Single and paired residue replacements in a nanobody against an RyR domain-containing protein from Adlercreutzia

The target is the RyR domain-containing protein from Adlercreutzia, and the binder is a nanobody (VHH).

Target sequence: MLPFSYSCAAFTASEVECLAILEHRRWLRERQHAGWRYGVMKDVATKRSPYLVPWEELPDRAKEWNRSAVRSIPSLLASVNLAVVK

Starting binder sequence: DVQLVESGGGLVQAGGSLRVSCAASGRTSSILAMGWFRQAPGKEREFVAAIASYYDDEYYADSVKGRFTISRDSAKNTVYLQMNSLKPEDTAVYYCAASRFYLRSLVSSAALYNYWGQGTQVTVSS

Computed backbone of the complex, before any changes:
């Protein structure tokens, strides 16, 4: 049952793009700090990933992973009665 | 709208290995993360491992790192948990979970997950 104060706000397309770029950069820094480096194929044992590249070099499919993650945030917050406020 | 079915549980000796599977069906294209939680009798459900669609990033509870490996077959919408070097304290009901949300800081929280399987019993005897 939704409470009567329930609300949900979505990001604009430009907000999604900006936040997706920032999330990829966050992921890059975290991976590099953990000892991960670029490799043609993902390999957990040697800590290699084909996605350890700048945003502009990411394939469109990987860019879309970031956009989808960003787009899911308002709904996640709404599920615990929180919202994005600007 | 998403169904999760676990299989592969059973009885195994300490030091042994077991692989559990979770098949997802229904509206699986919206799933951003899948994972495993476990619950031993008298204890709260605890995070075991997760895998995200996002870069196929893998996450593990400290208690299972180096022993358990999560993997995914996206063609079958199936997630696997390979459990090696099993200990009696790994005895639990193992639940598959899936989420339409992804936040790295919440991947180990049960609150992230929208869909849950019925569970599969894993028993590790000494």
């Amino acid at each position: 049952m939704l409470p009567f104060s329930y609300s949900c706000a979505a990001f604009t397309a430009s907000e999604v793009e900006c936040l997706a770029i920032l999330e990829h950069r966050r992921w890059l820094r975290e991976r590099q700090h953990a000892g991960w480096r670029y490799g043609v194929m993902k390999d957990v044992a040697t800590k290699r990933s084909p996605y350890l590249v700048p945003w502009e070099e990411l394939p469109d499919r990987a860019k879309e992973w970031n956009r989808s993650a960003v787009r899911s945030i308002p709904s996640l917050l709404a599920s615990v009665n929180l919202a994005v406020v600007k | 709208d998403v169904q999760l079915v676990e299989s592969g549980g059973g009885l195994v000796q300490a030091g042994g290995s077991l692989r559990v599977s979770c098949a997802a069906s229904g509206r699986t294209s919206s799933i951003l993360a899948m994972g495993w939680f476990r619950q031993a009798p008298g204890k709260e459900r605890e995070f075991v491992a997760a895998i995200a669609s996002y870069y196929d990033d893998e996450y593990y509870a400290d208690s299972v790192k180096g022993r358990f490996t999560i993997s995914r077959d996206s063609a079958k919408n199936t997630v696997y948990l390979q459990m090696n070097s099993l200990k009696p304290e790994d005895t639990a009901v193992y639940y598959c979970a899936a989420s339409r949300f992804y936040l790295r800081s919440l991947v180990s929280s049960a609150a992230l997950y929208n869909y849950w399987g019925q569970g599969t019993q894993v028993t590790v005897s000494s």

All structures and binding outcomes reported here were computed, the outcomes from predicted interface scores, and none has been measured. Residues are numbered sequentially along each chain shown, not by an antibody numbering scheme.

The first design carried R104Y, in the third binding loop (CDR3) of the nanobody. The binder with R104Y was predicted to outbind the template, here the starting nanobody. R104 had formed a salt bridge with the target's E30 but also lay near two target arginines, R26 and R31. Y104 gave up the salt bridge and rested against R26. Removing a positive charge from a partly positive surface may have outweighed the lost ion pair. R104Y was carried into the template.

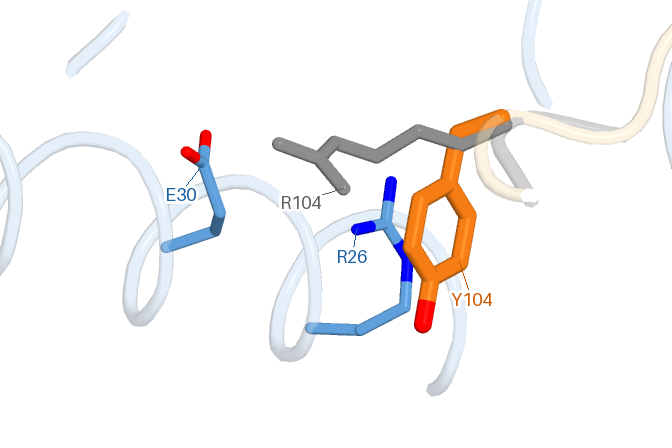
Close-up of R104Y, with the old side chain in gray, the new one in orange and target residues R26 and E30 in blue. Here and below, any dashes link polar atoms that lie close in one sampled model; only those that persist from model to model count as bonds in the text.

The next design tested E58A, in the second binding loop (CDR2). The complex formed by the target and the binder bearing E58A was predicted to be no different in strength from that of the template. In the template model, E58 made only marginal contact with the target's K42 and V44, and A58 made no lasting contact at all. With so little to lose at this position, a neutral result is unsurprising. The template kept E58.

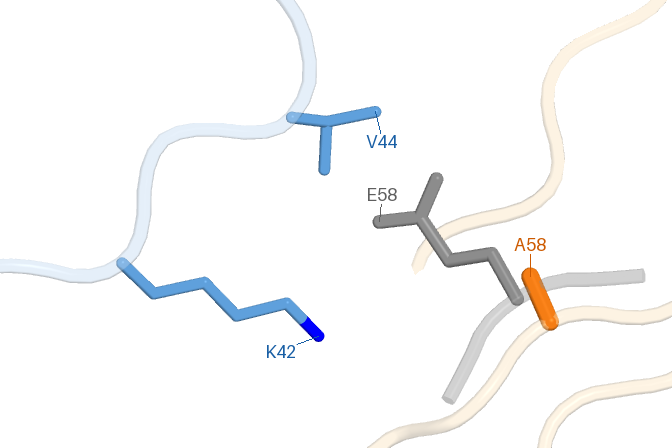
Close-up of E58A, with target residues K42 and V44.

Replacement F101G removed an aromatic side chain from CDR3. Binding after F101G was predicted to be on par with that of the template. F101 had lain against S75 and L76 on the target, whereas G101, with no side chain, only grazed S72. Nearby, the binder's L103 gained a contact with the target's I73, which may have offset part of the loss. F101 stayed in the template.

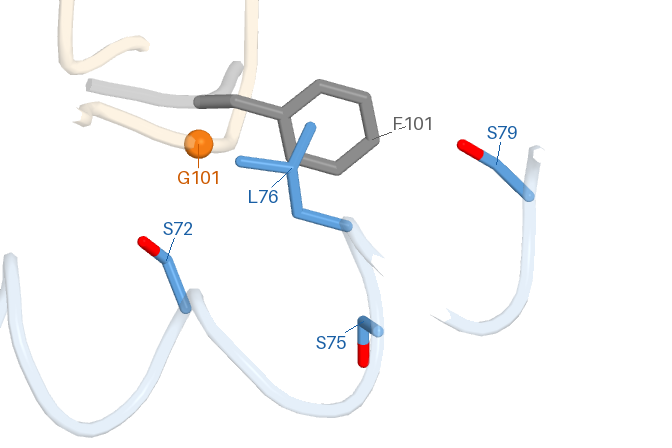
Close-up of F101G, with target residues S72, S75, L76 and S79.

Two replacements were then combined: Y55K in CDR2 and Y104R in CDR3, the latter restoring the original arginine. The binder with both was predicted to underperform the template by a wide margin. Y55 had hydrogen-bonded to the target's H24 and N66 and packed among W27, Y51 and W65, while Y104 had touched R26. Neither new side chain could be placed reliably in the model, so their contacts cannot be described. Lysine lacks the aromatic ring that suited the tryptophans around position 55, but the pair does not show how much each replacement cost. Neither was kept.

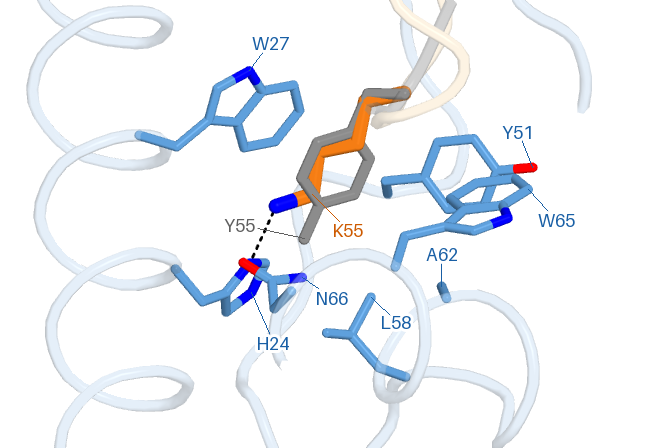
Close-up of Y55K, with target residues H24, W27, Y51, L58, A62, W65 and N66.

Replacement R100K exchanged one positively charged CDR3 residue for another. The complex bearing R100K was predicted to be no tighter or looser than that of the template. R100 had only skimmed the target's S72, and K100 did the same. Charge and contact were both preserved, which is consistent with the unchanged outcome. R100 was retained.

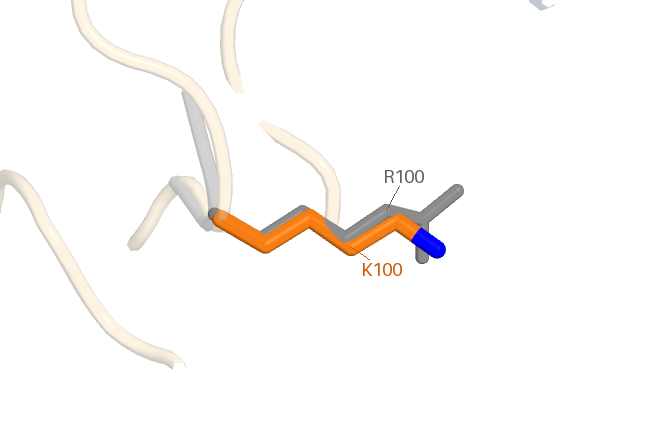
Close-up of R100K, with no target residue near enough to be drawn.

Replacement Y54K placed a lysine in CDR2. Binding after Y54K was predicted to be far better than that of the template. Y54 had hydrogen-bonded to E23 and N66 on the target and packed against both, as well as against W27 and W65. K54 kept the packing with E23, W65 and N66, lost the contact with W27, and formed a salt bridge with E23, despite sitting near the positively charged R26. The new pairing of opposite charges is the likeliest source of the gain. Small additional contacts appeared elsewhere, from the binder's Y55 to A62 and from F101 to S72. The template now carried K54 alongside Y104.

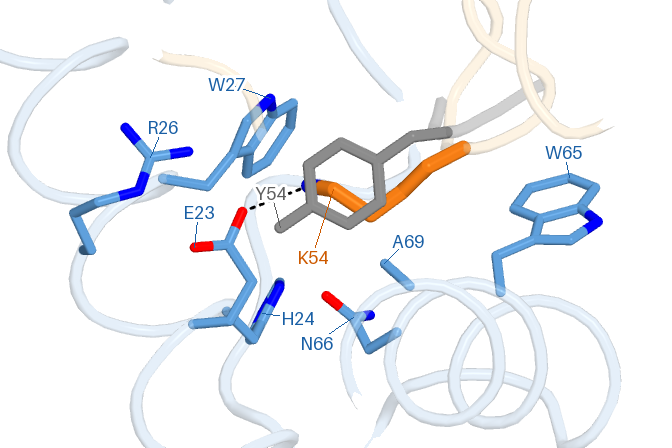
Close-up of Y54K, with target residues E23, H24, R26, W27, W65, N66 and A69.

Replacement Y55M put a flexible, nonpolar side chain beside K54. The binder with Y55M was predicted to fall far short of the template. Y55 had combined hydrogen bonds to the target's H24 and N66 with packing against H24, W27, Y51, A62 and W65. M55 still lay against W27, Y51 and W65, and its backbone hydrogen-bonded to K42, but the links to H24 and N66 were gone. Methionine has no hydroxyl group, which may explain much of the loss. The binder's E58 also lost a salt bridge with K42, and F101 its contact with S72. Y55 was retained.

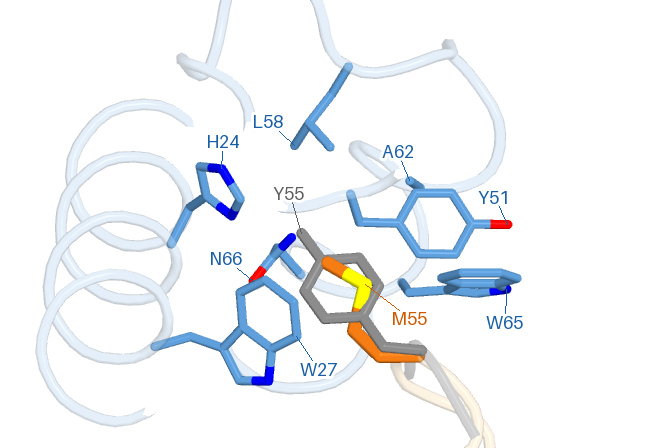
Close-up of Y55M, with target residues H24, W27, Y51, L58, A62, W65 and N66.

Replacement Y55W kept an aromatic residue at the same position. The complex formed with Y55W was predicted to be much looser than that of the template. The tyrosine's contacts were those just described, but the tryptophan could not be positioned with confidence, so its own contacts remain unknown. Tryptophan is bulkier than tyrosine and lacks its hydroxyl group, so an aromatic ring alone may not be sufficient here. The template was unchanged.

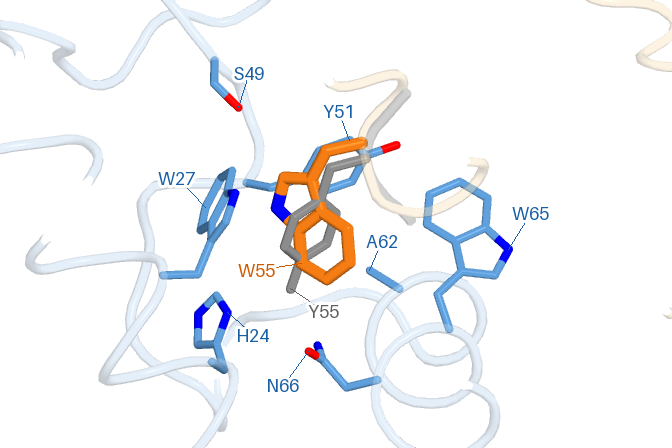
Close-up of Y55W, with target residues H24, W27, S49, Y51, A62, W65 and N66.

The following design paired Y55I in CDR2 with L112M in CDR3. Binding after the two replacements was predicted to be far worse than that of the template. Y55 had supplied both polar and aromatic contacts, and L112 had packed against the target's L76. The model gave no dependable position for I55 or M112. Isoleucine offers neither a ring nor a hydroxyl group, a plausible reason for some of the loss, although the share due to L112M cannot be separated. Both original residues stayed.

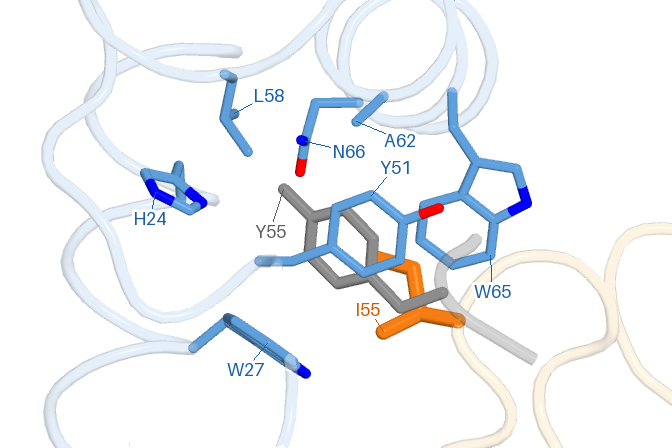
Close-up of Y55I, with target residues H24, W27, Y51, L58, A62, W65 and N66.

Replacement F101I substituted a branched aliphatic residue for the CDR3 phenylalanine. The binder with F101I was predicted to match the template. F101 had contacted S72, S75, L76 and S79 on the target, and I101 kept all of these except S79. Around it, the binder's L106 gained contact with L76 while L112 lost it. Isoleucine is also hydrophobic, which may be why the exchange was neutral. F101 remained in the template.

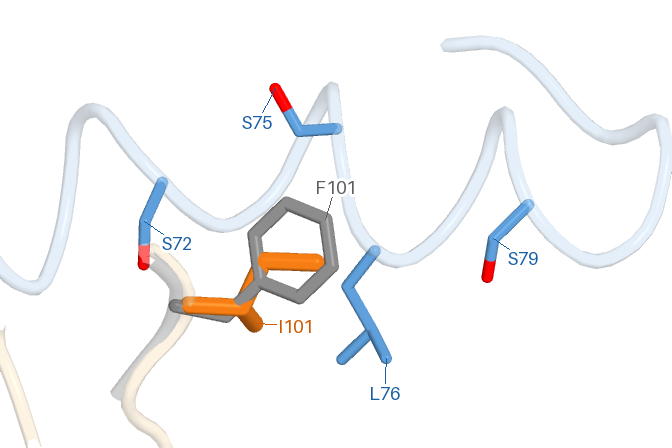
Close-up of F101I, with target residues S72, S75, L76 and S79.

Two CDR3 replacements, F101G and L112I, were then made together. The complex bearing both was predicted to be tighter than that of the template. G101 retained only slight contact with S72 and L76, whereas I112 still packed against L76, as L112 had. The binder's L103 gained contact with I73, and Y102 lost contact with A69. These changes do not clearly explain the improvement, and the gain cannot be assigned to either replacement. F101G alone had been neutral, but in an earlier template without K54. Both G101 and I112 were carried forward.

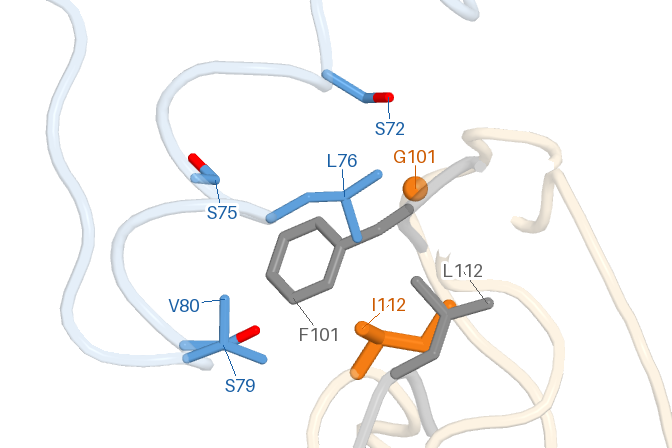
Close-up of F101G and L112I, with target residues S72, S75, L76, S79 and V80.

Neighboring CDR2 replacements K54A and Y55G were tested together. Binding after this pair was predicted to be far worse than that of the template. K54 had formed a salt bridge with E23 and a hydrogen bond to N66; A54 instead lay against Y51, A62 and W65. G55 kept none of the tyrosine's contacts, making only a backbone hydrogen bond to K42. The binder's L32, S53 and Y102 all moved into contact with W65, without rescuing the prediction. Losing a charged and an aromatic side chain together probably explains the drop, though not how it divides between them. The template kept K54 and Y55.

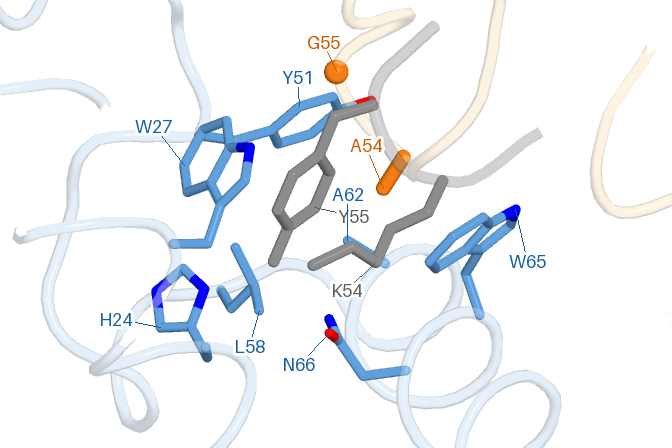
Close-up of K54A and Y55G, with target residues H24, W27, Y51, L58, A62, W65 and N66.

The next pair was K54I in CDR2 and I112V in CDR3. The binder with both was predicted to underperform the template. I54 still packed against W65 and N66, but its hydrocarbon side chain could not keep the salt bridge with E23, a likely contributor to the loss. V112 maintained the contact with L76. Elsewhere, L106 gained contact with L76 and Y55 lost its packing against H24. The separate effects remain unresolved, and neither replacement was kept.

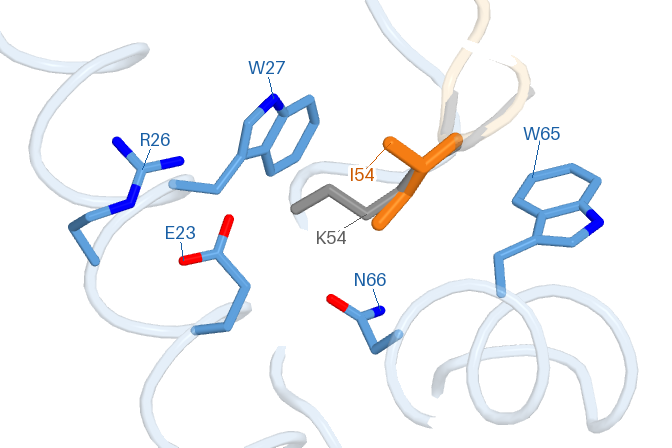
Close-up of K54I, with target residues E23, R26, W27, W65 and N66.

Replacement K54N was combined with I112L, which restored the original leucine. The complex bearing both was predicted to be much looser than that of the template. N54 contacted only W65, losing E23 and N66, while L112 still packed against L76. Asparagine is polar but uncharged, so it cannot replace the lysine's salt bridge, which may account for part of the decline. The binder's L103 gained contact with L76, and D57 lost its packing against W27. The template again stayed as it was.

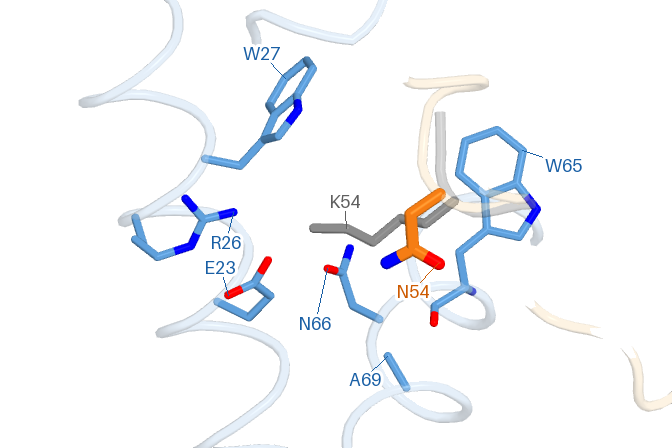
Close-up of K54N, with target residues E23, R26, W27, W65, N66 and A69.

Replacements L32Y, in the first binding loop (CDR1), and G101L, in CDR3, were made together. Binding after them was predicted to be far worse than that of the template. Y32 kept the contact that L32 had made with the target's S68, and L101 packed against S75 and L76, where G101 had made only slight contact. Y102 also gained A69, and L103 gained L76. The contacts therefore do not explain the result, nor do they show which replacement was responsible. L32 and G101 were retained.

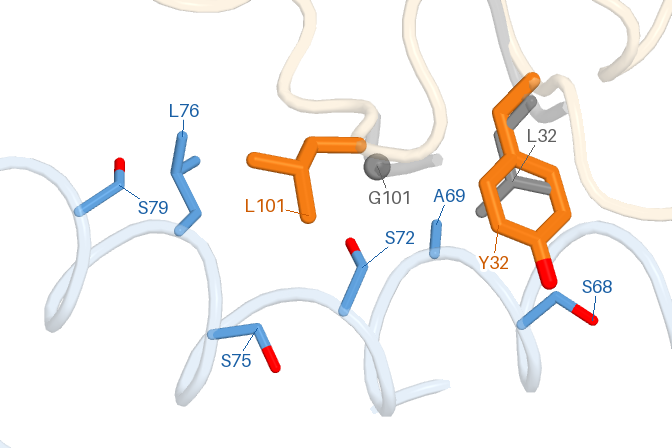
Close-up of L32Y and G101L, with target residues S68, A69, S72, S75, L76 and S79.

Replacement Y55V introduced a small aliphatic residue in CDR2. The binder with Y55V was predicted to be far weaker than the template. V55 kept contact with W27 and Y51 and made a backbone hydrogen bond to K42, but lost the tyrosine's links to H24, N66 and W65. The adjacent K54 also lost its salt bridge with E23, while L32 and S53 gained contacts around W65. Valine has neither a ring nor a hydroxyl group, which fits the loss. Y55 stayed.

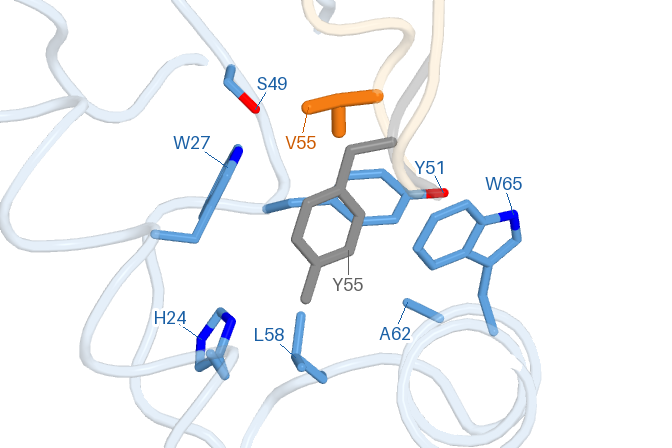
Close-up of Y55V, with target residues H24, W27, S49, Y51, L58, A62 and W65.

Replacement K54R exchanged one positively charged CDR2 residue for another. The complex bearing K54R was predicted to be as tight as that of the template, and no tighter. R54 preserved the salt bridge with E23, the hydrogen bond to N66 and the packing against W65, and added contact with W27. It also remained near R26. Retaining the positive charge probably explains the similar result. K54 was kept.

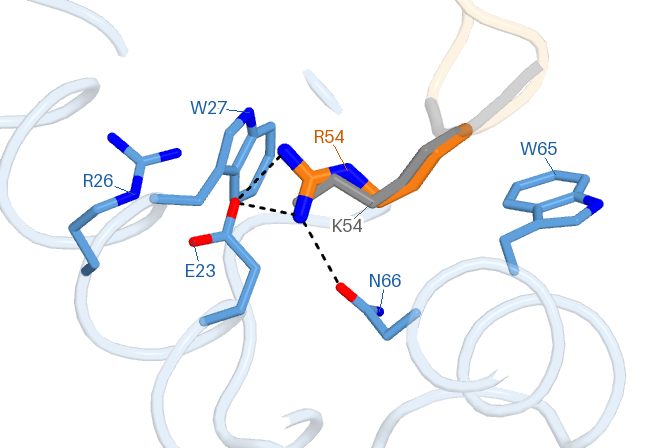
Close-up of K54R, with target residues E23, R26, W27, W65 and N66.

Replacement E58L put a hydrophobic residue near the edge of the CDR2 contacts. Binding after E58L was predicted to be on par with that of the template. E58 had formed a salt bridge with K42, whereas L58 only brushed V44. The salt bridge therefore appears to contribute little to the predicted strength. The template kept E58.

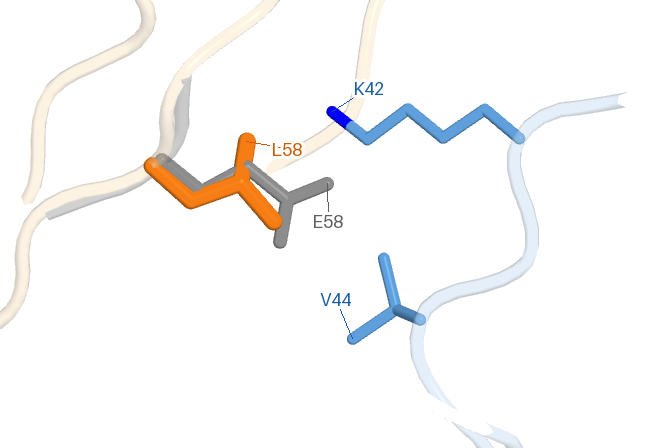
Close-up of E58L, with target residues K42 and V44.

The best design overall combined R104Y, Y54K, F101G and L112I, and was predicted to bind far better than the starting nanobody.

Final binder sequence: DVQLVESGGGLVQAGGSLRVSCAASGRTSSILAMGWFRQAPGKEREFVAAIASKYDDEYYADSVKGRFTISRDSAKNTVYLQMNSLKPEDTAVYYCAASRGYLYSLVSSAAIYNYWGQGTQVTVSS

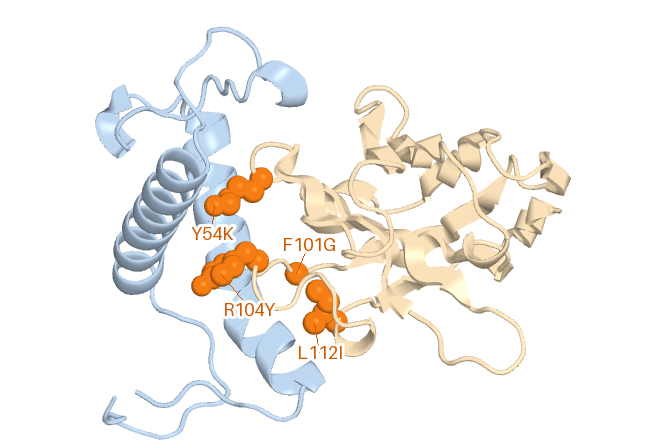
The whole final complex, with the target in pale blue, the binder in pale orange and the side chains that differ from the start as orange spheres.

The predictions favor a CDR2-centered interface on this target. At binder position 54, they favor a positively charged side chain able to pair with the target's E23: lysine gave a large gain over tyrosine, and arginine matched it. Designs with alanine, isoleucine or asparagine there did worse, although each also carried a second replacement. At position 55, they favor tyrosine, whose ring and hydroxyl group suit a pocket bounded by H24, W27, Y51, W65 and N66. Methionine, tryptophan and valine each caused a large loss on their own, and lysine, isoleucine and glycine appeared only in pairs that also fell far.

In CDR3, tyrosine was favored over arginine at position 104, near the target's R26 and R31. Position 112 faces L76 and accommodated leucine or isoleucine, but the value of choosing between them was never isolated. Position 101 tolerated phenylalanine, glycine or isoleucine in the templates where each was tested alone; leucine there remains uncertain because it was paired with L32Y. Extra contacts in this region did not reliably bring better predictions. Positions 58 and 100 appeared permissive to the replacements tried. D56 and D57 contact K42 and W27 in the final model, but were never varied, so their importance is untested. Overall, the predictions advise against giving up the positive charge at 54 or the tyrosine at 55 in exchange for general hydrophobic contact.